# Editing a nanobody against a helix-turn-helix regulator

The target was a helix-turn-helix transcriptional regulator from Comamonadaceae.

Target sequence: MERTFSTSEEPTPEERAASSFRMLEAACREAGHFITGDGRVTDEAVAGLLGIAKDTLANWRAEGKGPRHYRIGIKGGRVTYRLDDLARWIESTRDDGPC

Starting nanobody, numbered sequentially along the chain: QVQLVESGGGLVQAGGSLRLSCAASGNIFYAFAWGWYRQTPGSQRELVATISSLGRFGAGNTNYVDSVKGRFTISGDNAKNTVYLQMSSLKPEDTAVYYCNLKLFDESEDRIYNYWGQGTQVTVSS

The two are predicted to dock like this:
């Protein structure tokens, strides 16, 4: 019996976000992205994980869309993202339609 | 467990068009990214196009090698577990075996696996 067959129940949004968080952690480890003690990564790492240009991610921030971000430091310092927020954002925006 | 099958290759004259398809079997819910690669004899496999299956913003989630920008389009159909490469304005230098790649997260092992198709030949005659 295949694993997918044995898990016929649909996961909750929270369970999907937890799985996506673990996926993002695995991707960071394989790519060598540093994860802070509180689970944050740089915008470069996020762009790489999402498969987009860093400038595209910056445009999303300016337009008020994309994953939640945090600014650290004085006057628009470094931008960081929490992996748990990114996982939730990914699950909230999953698209079943054509690209 | 997961298998990728490419189709749609063939012989076409320069300036022509082809559409490649790559269908995945099995559970790909946590597909991370799809890619098309190509290879000629004696050379390393080269990235052609990628599409992230994360996020919902369309063209912002694709990347192309410079030599195909404006001519090739990668897209997906989640209902069919299929990714496409629409190739237009084909040139003889596009002749290659084209391979589909899928990066998939395996929940049971907390690992990302790469899956590859068998390849489909594209031949562009002048």
């Amino acid at each position: 019996m295949e694993r997918t067959f044995s898990t016929s129940e649909e996961p909750t949004p929270e369970e999907r976000a937890a799985s996506s968080f673990r996926m993002l952690e695995a991707a960071c480890r394989e790519a060598g992205h540093f994860i802070t003690g509180d689970g944050r990564v740089t915008d470069e790492a996020v762009a790489g994980l999402l498969g987009i240009a860093k400038d595209t991610l910056a445009n999303w921030r300016a337009e008020g869309k994309g994953p939640r971000h945090y600014r650290i430091g004085i006057k628009g310092g470094r931008v960081t993202y929490r992996l748990d927020d990114l996982a939730r954002w990914i699950e909230s925006t999953r698209d079943d339609g054509p690209c | 467990q997961v298998q990728l099958v490419e189709s749609g290759g063939g012989l076409v004259q320069a300036g022509g068009s082809l559409r490649l398809s790559c269908a995945a079997s099995g559970n790909i819910f946590y597909a991370f990214a799809w890619g098309w690669y190509r290879q000629t004899p004696g050379s390393q496999r080269e990235l052609v196009a990628t599409i992230s299956s994360l996020g919902r913003f369309g063209a912002g989630n694709t990347n192309y090698v410079d030599s195909v920008k404006g001519r090739f389009t990668i897209s997906g159909d989640n209902a069919k577990n299929t990714v496409y490469l629409q190739m237009s304005s084909l040139k003889p230098e596009d002749t290659a075996v084209y391979y589909c790649n899928l990066k998939l997260f395996d929940e049971s092992e907390d690992r990302i696996y790469n899956y590859w198709g068998q390849g489909t030949q594209v031949t562009v005659s002048s």

All structures and changes in binding described here were computed, and none was checked by experiment.

## The CDR loops and the target helix around M23

The first mutant carried Y30Q in the binder's CDR1 and was predicted to bind more weakly than the starting design. Y30 had rested against target S19 and hydrogen-bonded to it, whereas the mutant could not be placed reliably on the target. Glutamine can also form hydrogen bonds, so the missing ingredient may have been the broad ring. The starting design remained the template, the best design so far and the basis for further edits.

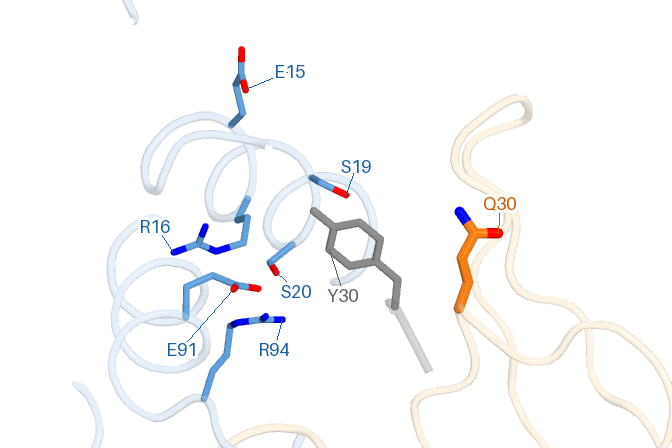
Y30Q near target S19, with the old side chain in gray, the new one in orange and target residues in blue. In every panel, a dashed line is a polar contact in that particular model; the text counts only contacts that most of the models share.

With F105M, S108Y and I112Y together in CDR3, predicted affinity fell sharply. Binder F105 had covered target R22, M23 and A26, I112 had lain against target A26 and A27, and S108 had made no lasting contact. Disturbing this largely nonpolar patch was a plausible cause, but no dependable pose emerged and no single edit could be blamed.

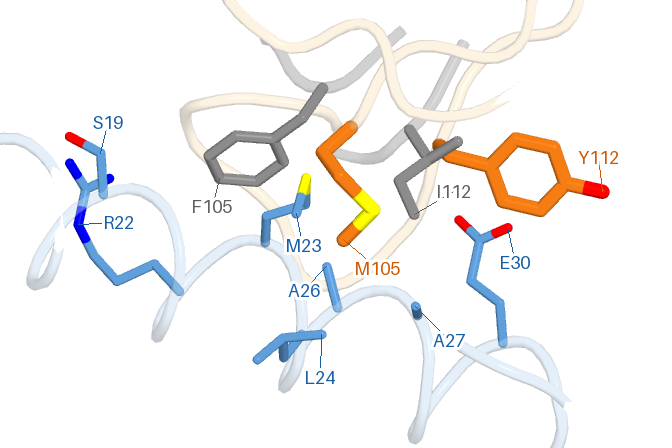
F105M and I112Y near target R22, M23, A26 and A27, with the mutant laid onto the template's pose.

The next mutant combined F29R in CDR1 with R56Q and G58R in CDR2, and the modelled interface improved. Binder F29 had touched target R16 and R94, with a backbone hydrogen bond to the latter, while R29 lay against target P11. Q56 kept the old contact with target T93, and position 58 had no steady partner before or after. These contacts did not explain the gain. All three edits entered the template.

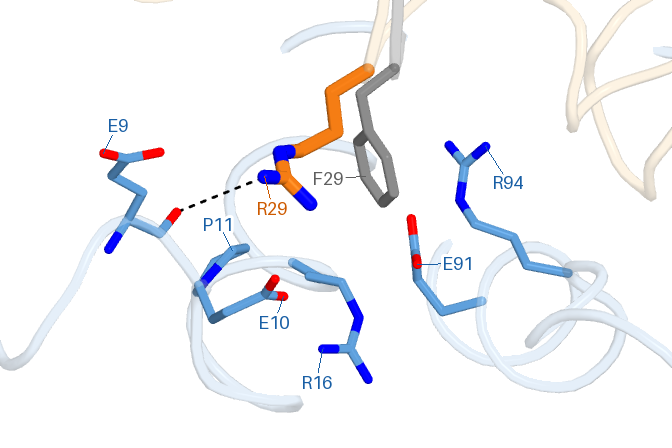
F29R with target P11, R16 and R94.

R29F and Q56R, both reversions, were paired with E107S in a mutant predicted to bind much more weakly. Binder position 29 moved from target P11 to R16, and position 56 stayed on target T93. In CDR3, E107 had nestled against target S19 and hydrogen-bonded to it, but the shorter serine only grazed target S19 and R22. That lost reach may have contributed alongside the reversions.

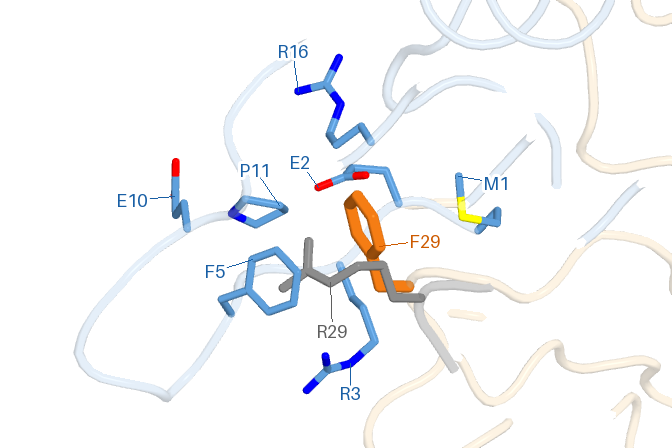
R29F with target P11 and R16.

I112N alone lowered predicted affinity. The binder adopted a different pose, in which position 112 had left target A26 and A27 for W89, T93 and R94, forming hydrogen bonds to the target backbone. Alanines offer only methyl groups to a neighbouring side chain, so a polar amide probably suited the original site poorly.

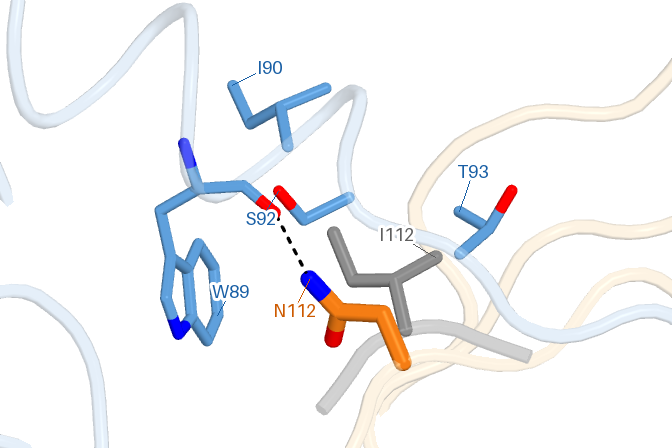
I112N near target W89 and T93, with the old binder laid onto the new pose.

Under F105R, the modelled interface deteriorated badly. The phenyl ring had spanned target R22, M23 and A26, and without it no trustworthy pose was found. Arginine would bring a positive charge close to target R22 while removing a flat, nonpolar cover from M23, and either could have been costly.

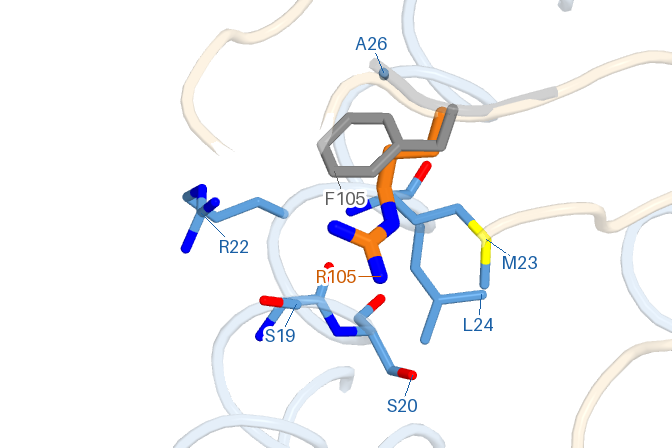
F105R near target R22, M23 and A26, with the mutant laid onto the template's pose.

The Y30K mutant was predicted to bind more weakly. Lysine only brushed target S19, where tyrosine had sat firmly. Binder E107 also lost its close fit against that serine, although binder N114 gained a hydrogen bond to target E30. As with glutamine, a flexible chain seemed a poor substitute for the ring.

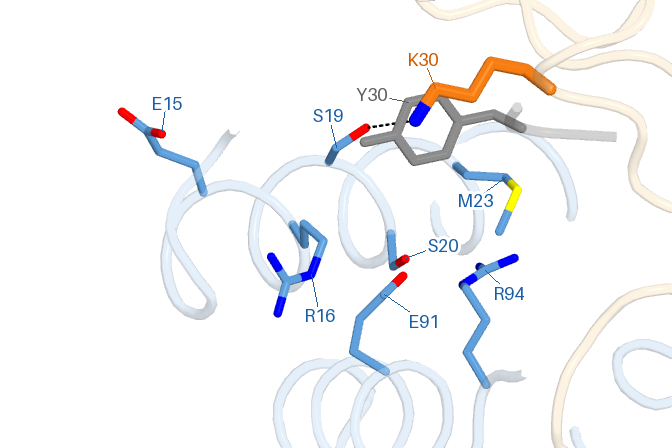
Y30K beside target S19.

Predicted affinity also dropped with R58N, F105Y and I112T. Binder position 58 still had no steady partner. Y105 kept target R22 and M23 but lost A26, and T112 hardly reached A26 and no longer met A27. The pose shifted, giving binder R29 a salt bridge to target E91 but also placing it near the like-charged target R94. Thinner coverage of the alanines may have mattered, though the edits were not separated.

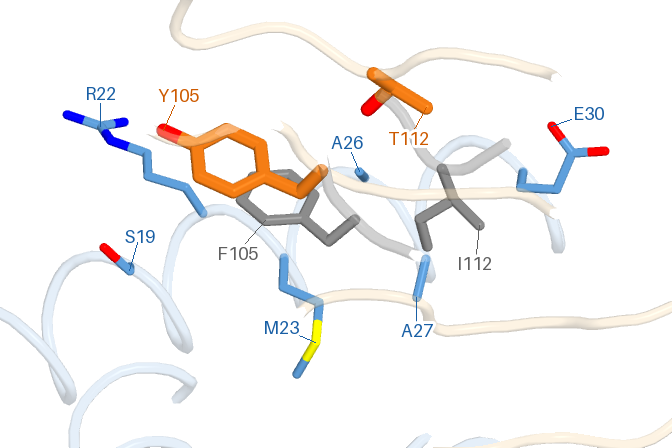
F105Y and I112T near target R22, M23, A26 and A27.

## CDR1 and target P11, R16 and R94

When R29F and Q56R were combined with S108D, the modelled interface deteriorated. Binder position 29 again exchanged target P11 for R16, position 56 stayed on target T93, and neither serine nor aspartate at 108 had a steady contact. The loss was smaller than when these reversions accompanied E107S, hinting that serine at 107 had carried a cost of its own.

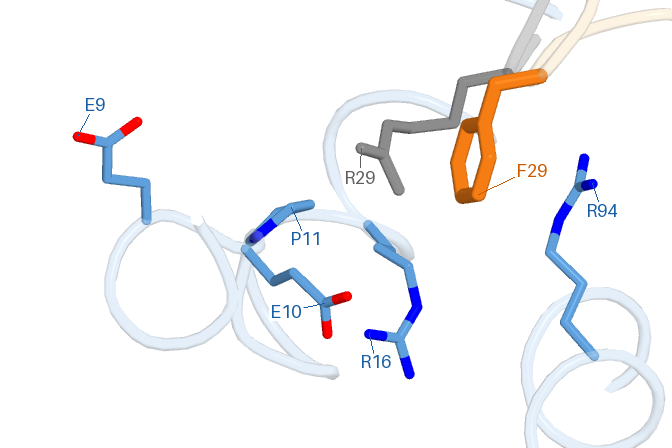
R29F with target P11, R16 and R94.

R29M by itself was predicted to weaken binding. Methionine gave up target P11, settled against target R16 and made a backbone hydrogen bond to target R94, while binder R58 picked up target P98. The contacts offered no clear reason for the decline, although a wholly nonpolar side chain may be ill suited to such charged surroundings. R29 stayed in the template.

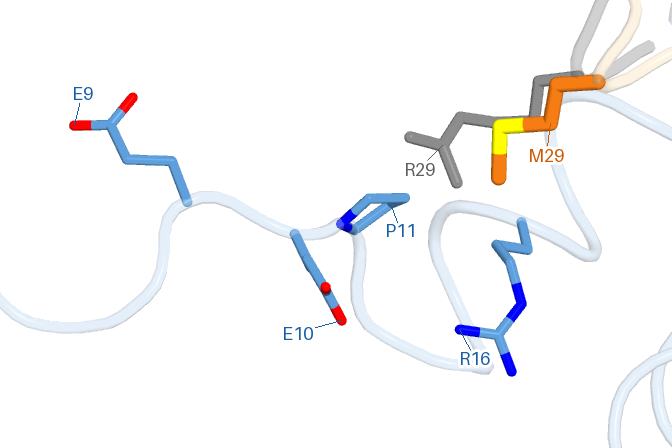
R29M with target P11 and R16.

## CDR2, CDR3 and the target's nonpolar patches

With G55L in CDR2, predicted affinity rose. Glycine had only skimmed target I90 and T93, whereas leucine fitted against target L50 and W89, probably burying nonpolar surface that glycine could not cover. Binder R58 and N61 also gained hydrogen bonds to the backbone of target T93 and L50, respectively, although binder F32 left target L49 and Q56 left target T93. This mutant became the template.

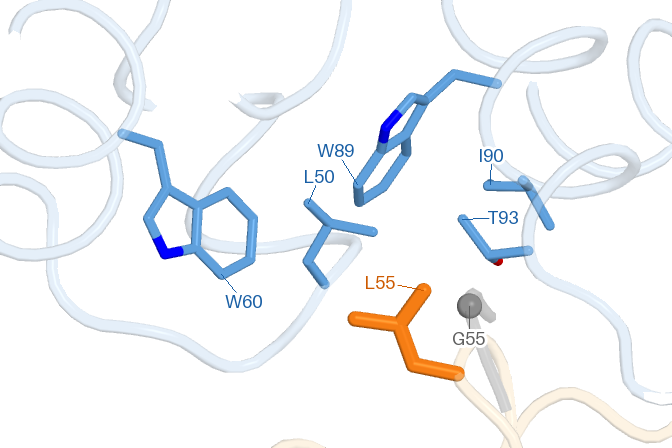
G55L with target L50, W89, I90 and T93.

A mutant bearing R58Y, F105Q and D110T was predicted to bind far more weakly. In the template, binder R58 had bonded to the backbone of target T93, F105 had covered target R22, M23 and A26, and D110 had formed a salt bridge with target R22. All were replaced at once and the mutant had no reliable pose, so the cost of each remained unknown.

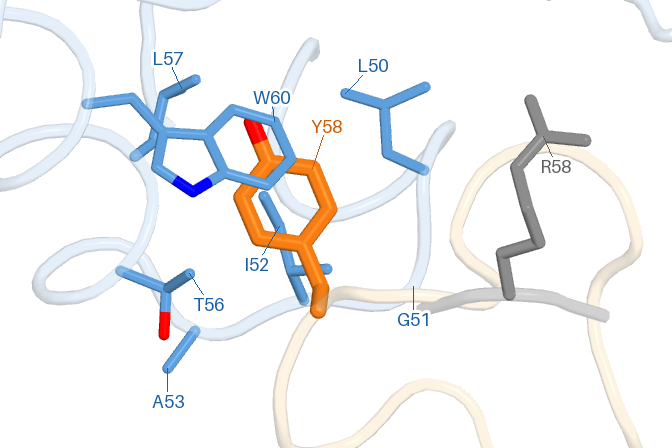
R58Y near target L50, I52 and W60, with the mutant laid onto the template's pose.

I112F in CDR3 improved the modelled interface. Phenylalanine kept isoleucine's contacts with target A26 and A27 and extended to M23. Set against the result with asparagine, this suggested that the site rewarded a large nonpolar side chain. The earlier mutant containing I112Y had also lost F105, so it had not tested a ring here in isolation. F112 was carried forward.

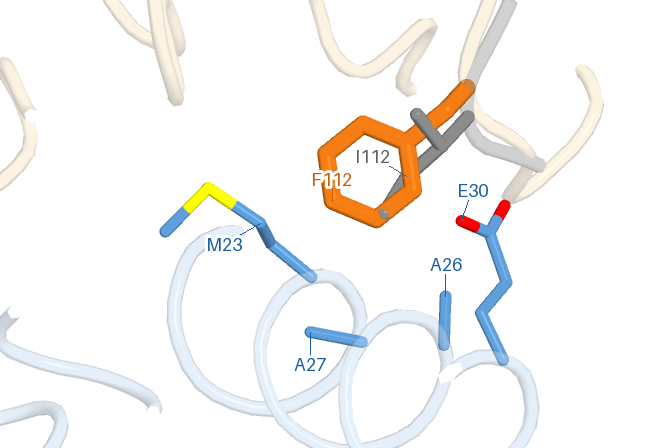
I112F with target M23, A26 and A27.

## Polar contacts around the interface

R29Y left predicted affinity about the same. In this template, binder R29 lay against target R16 and bonded through its backbone to target R94, close to both positive charges. Tyrosine removed that likely repulsion and hydrogen-bonded to target R16, E91 and R94. However, binder L54 lost target I90, and R58 loosened its hold on target T93, which may have cancelled the benefit. The template kept arginine.

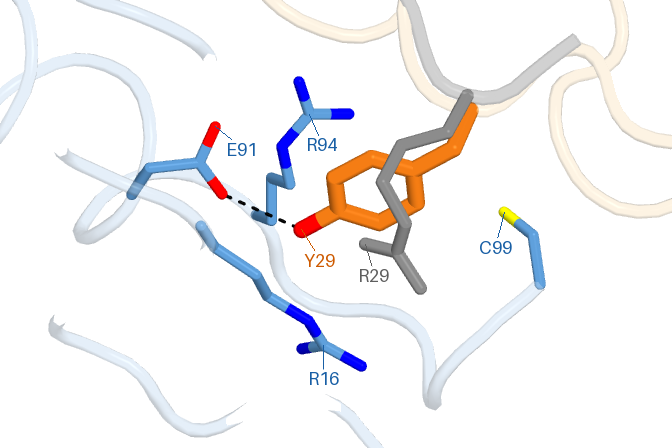
R29Y with target R16, E91 and R94.

The R58P mutant was predicted to bind more weakly. By now binder R58 lay along target T93 and hydrogen-bonded to both its side chain and its backbone, while proline made no steady contact. Binder N61 also lost its hold on target G51, although F32 and S52 gained contacts. Proline lacks arginine's reach and hydrogen-bond donors, and it may have constrained CDR2 as well.

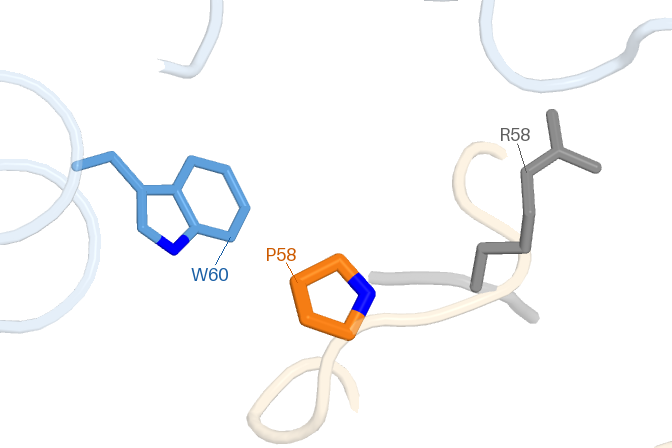
R58P near target W60, with the old binder laid onto the new pose.

S52L made no appreciable difference to the modelled interface. Serine had only lightly touched target L50 and G51, and leucine was just as loosely placed beside target G48, L49 and G51. Binder R58 and N61 lost some contacts, and the extra bulk apparently found no pocket to fill. The edit was not kept.

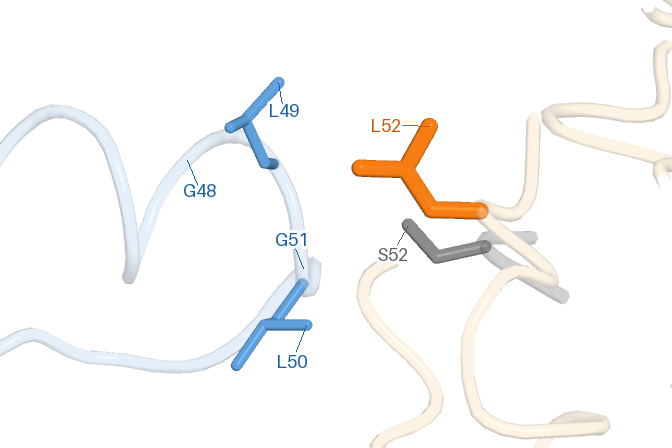
S52L beside target G48, L49, L50 and G51.

With E107P, predicted affinity held steady. Proline lost glutamate's hydrogen bond to target S19 but still sat against that residue, and its backbone formed a hydrogen bond with target R22. The negative charge therefore seemed dispensable. Keeping close contact with S19 may have been what distinguished proline from serine. The template retained E107.

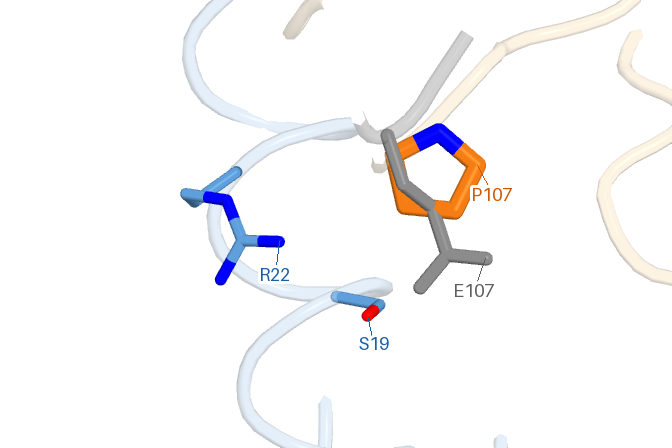
E107P with target S19 and R22.

## The whole interface

The best design overall was the template carrying F29R, G55L, R56Q, G58R and I112F. It had a confidently modelled interface and was predicted to bind far more tightly than the starting nanobody.

Final sequence: QVQLVESGGGLVQAGGSLRLSCAASGNIRYAFAWGWYRQTPGSQRELVATISSLLQFRAGNTNYVDSVKGRFTISGDNAKNTVYLQMSSLKPEDTAVYYCNLKLFDESEDRFYNYWGQGTQVTVSS

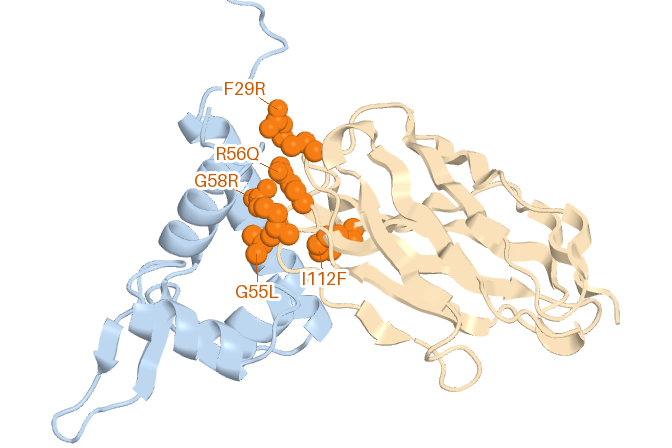
The final complex, with the target in pale blue, the binder in pale orange and side chains that differ from the start as orange spheres.

## What this target wants from a binder

Above all, the predictions favored nonpolar cover on two patches. Binder F105 and F112 shared the target helix bearing R22, M23, A26 and A27, while binder L54 and L55 covered target L50, W89 and I90. Phenylalanine at 112 and leucine at 55 each raised predicted affinity as single edits, and every mutant that replaced F105 fared worse.

Around these patches, the predictions favored a tyrosine ring at binder position 30 against target S19 and a long hydrogen-bond donor at 58 reaching target T93. Position 29 accepted arginine or tyrosine, both large with polar tips, and position 107 accepted glutamate or proline, both in contact with target S19. Salt bridges from binder D110 to target R22 and from binder K103 to target E30 appeared in the final model, but neither was tested alone.

The predictions argued against flexible polar chains at binder position 30, methionine at 29, proline at 58, a positive charge at 105 and a small polar residue at 112. Added bulk was favored where it met nonpolar target surface, and brought no predicted gain at position 52, where it stayed loosely placed.